Researcher: An arginine on one of the target's helices faces three binder glutamates at once in the starting model. The target is a GIY-YIG nuclease family protein from Streptomyces, possibly just one domain of it, and the binder is a 76-residue minibinder.

The target sequence is MTIHQGRTALYRLYNAEGKLLYIGISQNPDVRWGQHSTTKPWWGDVEERKVEWHETRPLAAAAEVASIEAEQPLWNSNHATRPTGDPDADALYEDHRRNLEEARALLPAVREQAAADLKAGATVSQLAKLTGLTPEYFRRIARAEGVERLRPPTVGKLKPEGEPS

The starting binder is SEELEEKIEFFENSVEMAENQYEDIVQFIKEVKAMEGISEEEMEQYIKVLERMIEEYIEQLGEVVHAYQLIVEALQ

Backbone model:
Amino acid sequence: MTIHQGRTALYRLYNAEGKLLYIGISQNPDVRWGQHSTTKPWWGDVEERKVEWHETRPLAAAAEVASIEAEQPLWNSNHATRPTGDPDADALYEDHRRNLEEARALLPAVREQAAADLKAGATVSQLAKLTGLTPEYFRRIARAEGVERLRPPTVGKLKPEGEPS
Amino acid sequence: SEELEEKIEFFENSVEMAENQYEDIVQFIKEVKAMEGISEEEMEQYIKVLERMIEEYIEQLGEVVHAYQLIVEALQ
């Protein structure tokens, strides 16, 4: 993995009538489309896909911002990308937070699988790297399952997921 | 099984995507901080791009958890 491999696709998804449904960016659009196919209710309407490659993610993101504003795709947000107290912008940010909270509600099942992987020899660092979850999360699972090959704790600072204070 | 292996590969690809997005965000912030003579208007545009990159990264973290959940469900 290198931080300099940055070619990023800007993709446009259309329905059978040629209506623009969604604009997004990805370094691997096939994987991203696979994600959409499992999480987006509109995916079944997609009939045509167009890809425009950019040399870096910031260039693709700039093109995405401009294209969403100009072309008004059906399933992207129609409000500004910068939160300004606009209720539609706040709703989009809240949707992202809700997705993380729903993923968090599934953590008991994730915890069971991580415990099984740890008993099979996976390390806390490997699971934290693979999932993007903090090493502290997996350490708690390892302790609960009696696995003794722990690394020293790394204190996680991730509190944006709406954990109650 | 072959179906489980496909879900694991999908999960690993999703993690790699999240890692690449995070690294690109860090690099972009570093590059913007190193720029000199940036007008307020130019800085505002860089901030809009950064905000979009961060929003996509947050969504990608949700996709990673969802991909892992698919593995857990397949093991039931």
């Amino acid at each position: 993995m290198t931080i300099h491999q940055g070619r990023t696709a800007l993709y446009r998804l259309y329905n059978a009538e040629g209506k623009l449904l969604y604009i997004g960016i990805s370094q691997n659009p096939d994987v991203r489309w696979g994600q959409h196919s499992t999480t987006k209710p509109w995916w079944g309407d997609v009939e045509e896909r167009k890809v425009e490659w950019h040399e870096t993610r910031p260039l693709a993101a700039a093109a995405e911002v401009a294209s969403i504003e100009a072309e008004q795709p059906l399933w992207n947000s129609n409000h500004a990308t910068r939160p300004t107290g606009d209720p539609d912008a706040d709703a989009l940010y809240e949707d992202h937070r809700r997705n993380l909270e729903e993923a968090r509600a599934l953590l008991p099942a994730v915890r069971e699988q991580a415990a099984a992987d740890l008993k099979a020899g996976a390390t806390v660092s490997q699971l934290a790297k693979l999932t993007g979850l903090t090493p502290e999360y997996f350490r708690r699972i390892a302790r609960a399952e009696g696995v003794e090959r722990l690394r020293p704790p790394t204190v996680g600072k991730l509190k944006p997921e709406g954990e109650p204070s | 099984s072959e179906e489980l292996e496909e879900k694991i590969e999908f999960f690993e690809n999703s993690v790699e995507m999240a890692e690449n997005q995070y690294e690109d965000i860090v690099q972009f912030i570093k590059e913007v901080k190193a720029m000199e003579g940036i007008s307020e208007e130019e800085m505002e545009q860089y901030i809009k791009v950064l905000e979009r990159m961060i929003e996509e990264y947050i969504e990608q973290l949700g996709e990673v958890v969802h991909a892992y959940q698919l593995i857990v469900e397949a093991l039931q």

How does the binder sit against that arginine?

Modeller: The structures are models, and every effect on binding is computed from them rather than measured. The arginine is the target's Arg32, and it pairs with Glu56, Glu59 and Glu63 on the binder's second helix. The first helix runs alongside, from the target's Val31 and Gln35 to its Arg57 and Pro58.

Researcher: Take D24Q/E44W on the starting design, the current lead. The binder's Asp24, in helix 1, forms a salt bridge with the target's Arg57 and a hydrogen bond with its Gln27. Glu44, in helix 2, has no steady contact.

Modeller: Predicted affinity decreases sharply, and the binder cannot be placed with confidence. Neutral glutamine cannot keep the salt bridge, which may matter, but the tryptophan could also be responsible.

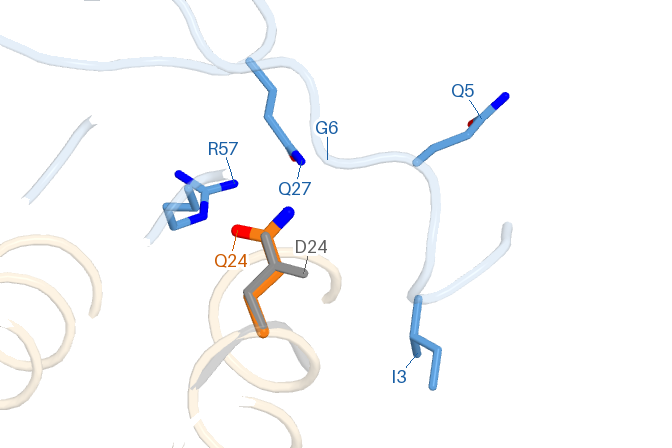
D24Q overlaid on the earlier pose near the target's Gln27 and Arg57, with the old side chain gray, the new one orange and target residues blue. Throughout, dashed lines are the polar contacts of just the one model drawn; the text follows the consensus of the predictions, so the two can differ.

Researcher: What about E55H/E63M, both in helix 2? Glu55 has no regular partner, while Glu63 pairs with the target's Arg32 and Lys40, rests on Gln35 and hydrogen-bonds to Thr39.

Modeller: This design is predicted to bind more weakly, in a different pose. His55 finds no partner either. Met63 lies against the target's Gln35 and Thr39 but makes none of the polar bonds. A greasy side chain may suit this polar patch poorly, though neither mutation is isolated.

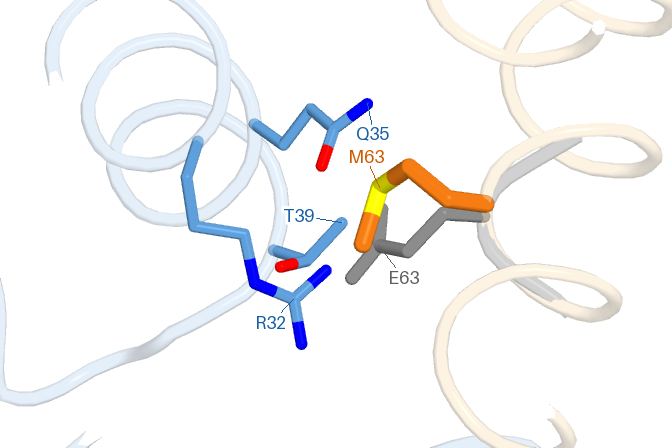
E63M in the new pose, with the target's Arg32, Gln35 and Thr39.

Researcher: And E12W? Glu12 is in helix 1, with no lasting hold on the target.

Modeller: It scores below the current lead. The pose shifts, and the tryptophan gains no steady contact for all its bulk. The contacts don't explain the drop.

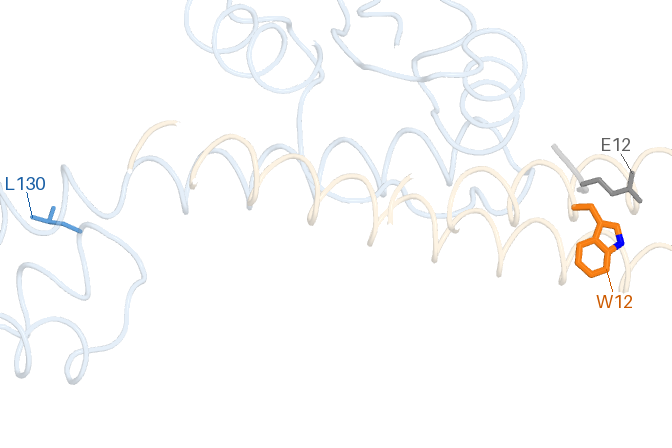
E12W with the target's Leu130.

Researcher: E44R reverses the charge at the binder's Glu44, which has no partner on the target. How does it fare?

Modeller: It is predicted to bind much more weakly, with no reliable pose. There is no lost contact to blame, but the result suggests that position 44 could have contributed to the drop with D24Q/E44W.

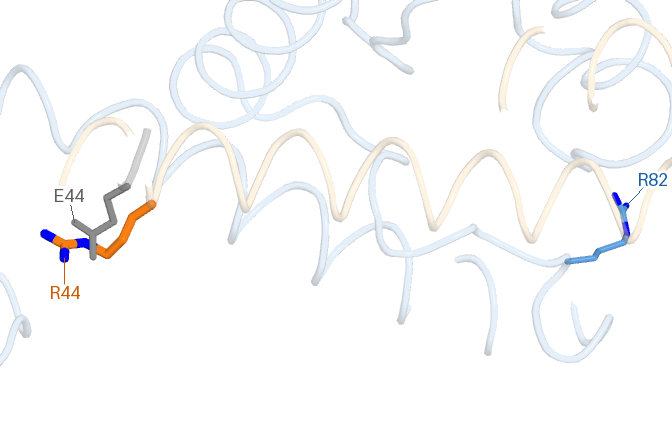
E44R with the target's Arg82.

Researcher: Consider E23Q/D24E in helix 1. Glu23 only grazes the target's Thr2 and Ile3, and Asp24 holds its Arg57 and Gln27.

Modeller: Predicted affinity falls a long way, and the placement is uncertain. Glutamate keeps the charge at 24 but reaches one carbon farther, so the fit may depend on length. The charge removed at 23 could matter as well.

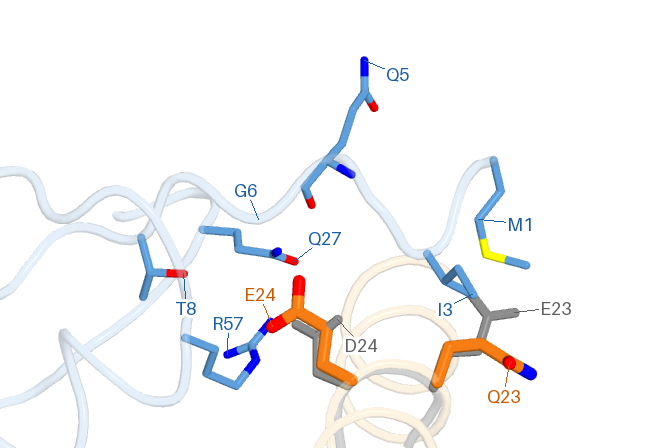
D24E and E23Q on the earlier pose, with target residues including Ile3, Gln27 and Arg57.

Researcher: What does E51N do? Glu51, in helix 2, makes no consistent contact.

Modeller: The design scores far below the current lead and has no dependable pose. Asparagine favors helices less than glutamate does, but the contacts themselves offer no explanation.

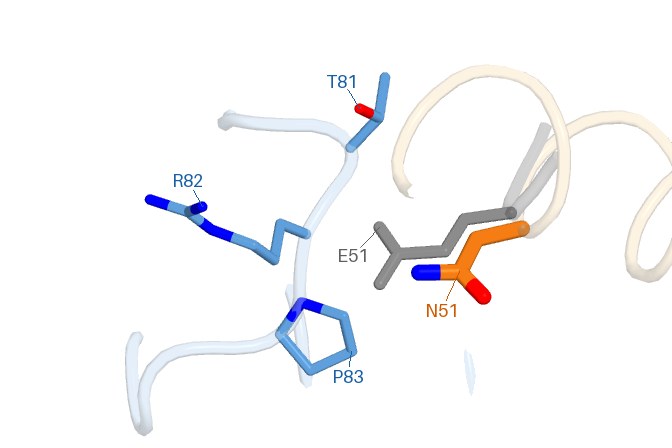
E51N on the earlier pose, with the target's Thr81, Arg82 and Pro83.

Researcher: How about F10V? Phe10, in helix 1, lies against the target's Gly34 and Gln35.

Modeller: Much weaker binding is predicted, with no clear placement. Glycine has no side chain, so it leaves a flat spot on the target's helix that a ring can cover. Valine is probably too short to do that.

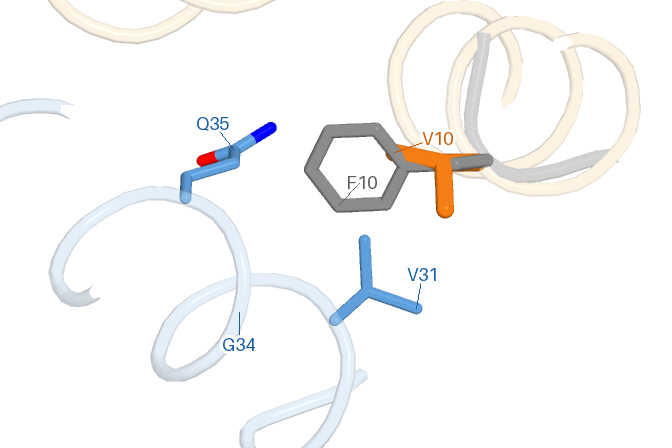
F10V on the earlier pose, with the target's Val31, Gly34 and Gln35.

Researcher: F11P changes its neighbor, Phe11, which has no stable contact with the target.

Modeller: Predicted affinity decreases greatly, and no pose can be trusted. Proline lacks the backbone hydrogen a helix relies on, so it likely distorts helix 1 right beside Phe10.

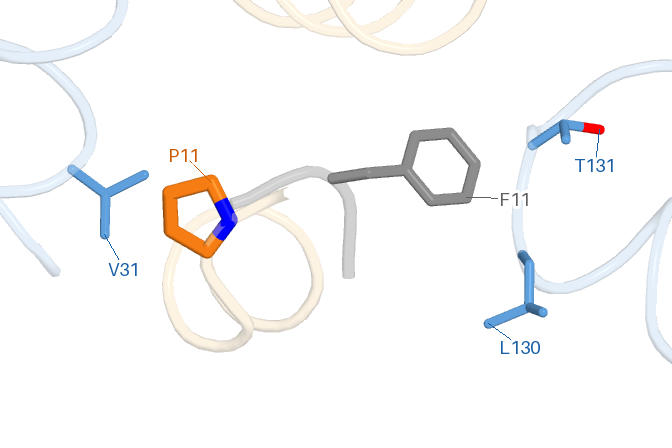
F11P on the earlier pose, with the target's Val31, Leu130 and Thr131.

Researcher: And E12F/E55D, one mutation in each helix? Neither glutamate touches the target steadily.

Modeller: The pair scores well below the current lead, without a convincing pose. Both aromatic replacements at 12 thus appear in designs predicted to be weaker, but Asp55 may share the blame here, and the contacts don't settle it.

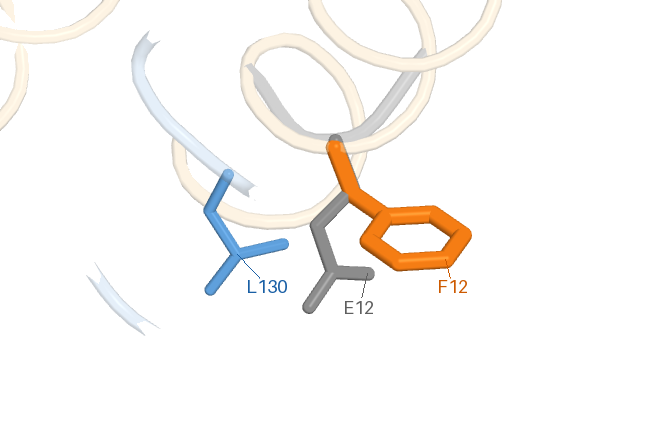
E12F on the earlier pose, with the target's Leu130.

Researcher: V64A trims Val64 in helix 2, another residue with no regular target contact. What follows?

Modeller: The design is predicted to bind far more weakly, and its position is unresolved. The valine may help the binder's own helices pack together, though that is only an inference.

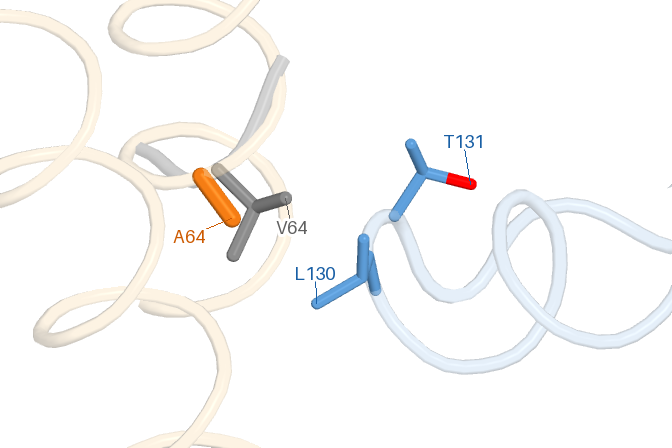
V64A on the earlier pose, with the target's Leu130 and Thr131.

Researcher: What about N13K/E63S? Asn13, in helix 1, rests on the target's Val31, and Glu63 has those salt bridges to its Arg32 and Lys40.

Modeller: This one is predicted to bind more tightly and becomes the current lead. Lys13 still rests on the target's Val31, and with a shift in pose the binder's Phe10 reaches it too. Ser63 gives up the salt bridges but hydrogen-bonds to the target's Arg32 and stays against Gln35. Serine may let the helix settle while keeping a polar bond that methionine cannot offer, although the credit belongs to the pair.

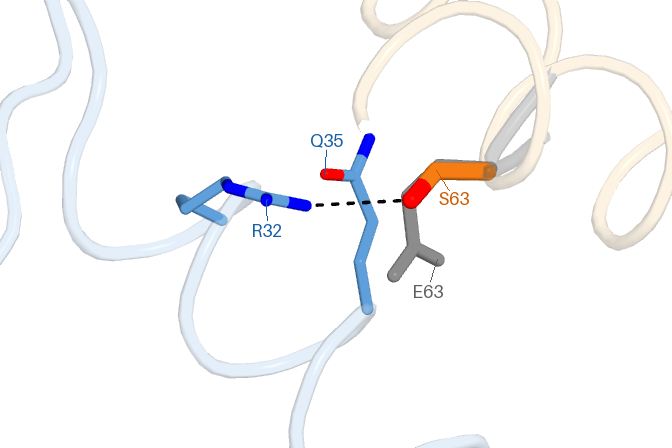
E63S in the new pose, with the target's Arg32 and Gln35.

Researcher: With those two carried forward, what does K48F do? Lys48, in helix 2, starts out paired with the target's Glu69 but now just brushes its Val65.

Modeller: Predicted affinity decreases steeply. Phe48 leans on the target's Arg104, and the pose shifts. The binder's Asp24 gains a hydrogen bond to the target's Gln27, but its Glu56 comes close to the target's Glu64. Repulsion between those two acids may be part of the cost.

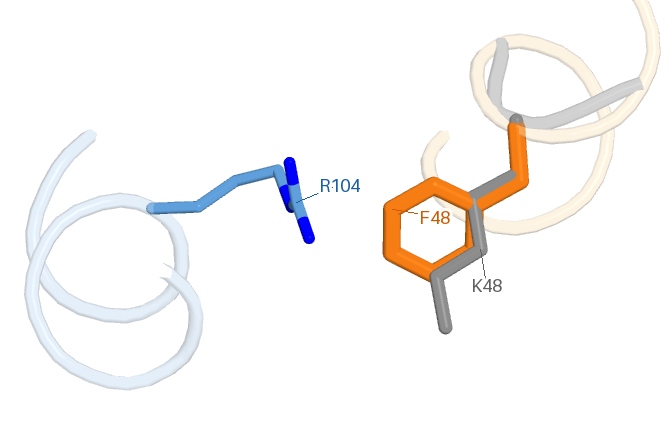
K48F in the new pose, with the target's Arg104.

Researcher: And F28H? Phe28, in helix 1, sits against the target's Pro58.

Modeller: It scores far below the current lead. His28 still meets that proline, but the binder shifts: its Val15 picks up the target's Leu133, and its His66 loses a hydrogen bond to the target's Thr38. Proline's nonpolar ring probably prefers phenylalanine to the smaller, more polar histidine.

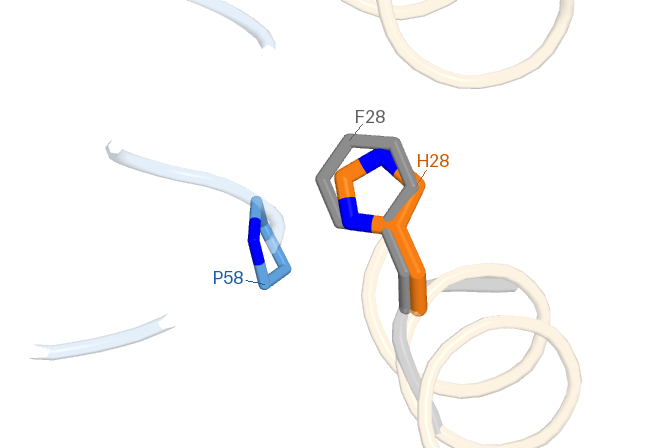
F28H in the new pose, with the target's Pro58.

Researcher: How does E56N fare? Glu56, in helix 2, forms a salt bridge with the target's Arg32.

Modeller: Predicted affinity increases, making this the current lead. The pose shifts, and Asn56 hydrogen-bonds to the target's Glu64 instead. This position lies within reach of both a positive and a negative side chain, so a neutral amide that can donate a hydrogen bond plausibly fits better than an acid.

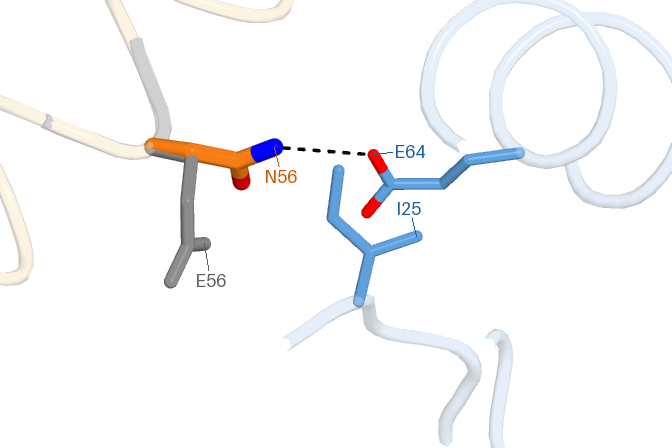
E56N in the new pose, with the target's Ile25 and Glu64.

Researcher: Keeping Asn56, what about E55Y/Q69K in helix 2? In the current lead, Glu55 lies against the target's Arg82 and forms a salt bridge with it, while Gln69 has no steady partner.

Modeller: The design is predicted to bind more tightly and takes over as the current lead. In a shifted pose, Tyr55 trades the salt bridge for packing against His79, in a target loop, and Lys69 stays unpartnered. Ring-to-ring contact is a plausible reason, since neither histidine nor aspartate shows such a contact in the earlier designs. Still, the tyrosine's effect cannot be separated from the lysine's.

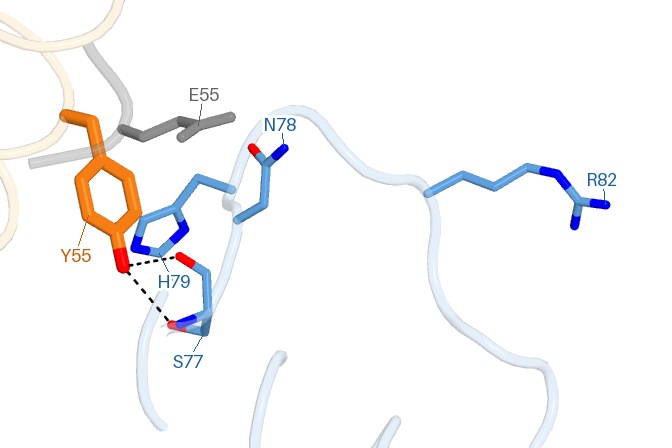
E55Y with the target's Ser77, Asn78, His79 and Arg82.

Researcher: Which design is best overall?

Modeller: That one, carrying N13K/E55Y/N56 in place of Glu56, Ser63 and Lys69, or in full N13K/E55Y/E56N/E63S/Q69K. It is predicted to bind far more tightly than the start, with a confidently modelled interface.

Its sequence is SEELEEKIEFFEKSVEMAENQYEDIVQFIKEVKAMEGISEEEMEQYIKVLERMIYNYIEQLGSVVHAYKLIVEALQ

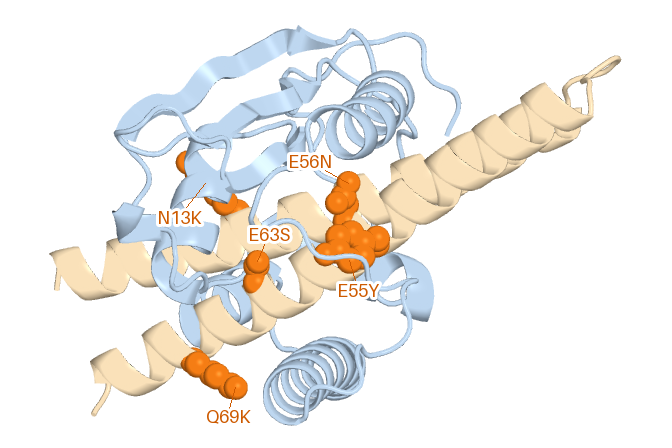
The final complex, with the target pale blue, the binder pale orange and the side chains that differ from the start as orange spheres.

Researcher: So what does this target want from a binder?

Modeller: The predictions favor nonpolar cover at two spots. The binder's Phe10, flanked by Lys13 and Met17, covers the target's helix around Val31 and Gly34, while Phe28, Val49 and Met53 gather around the target's Pro58. Both phenylalanines resist the replacements tried. Salt bridges remain from the binder's Asp24 to the target's Arg57, from its Arg52 to the target's Glu64, and from its Glu59 to the target's Arg32 and Lys40.

Around that arginine, the predictions favor one acid rather than three, with a neutral hydrogen-bond donor at binder position 56 and, less certainly, a small polar residue at 63. Tyrosine at 55 appears to suit the target's His79. They weigh against an acid near the target's Glu64, proline in helix 1, and added aromatic bulk at binder positions 12, 44 or 48. Even binder residues with no steady contact, such as Glu44, Glu51 and Val64, are costly to change in these predictions.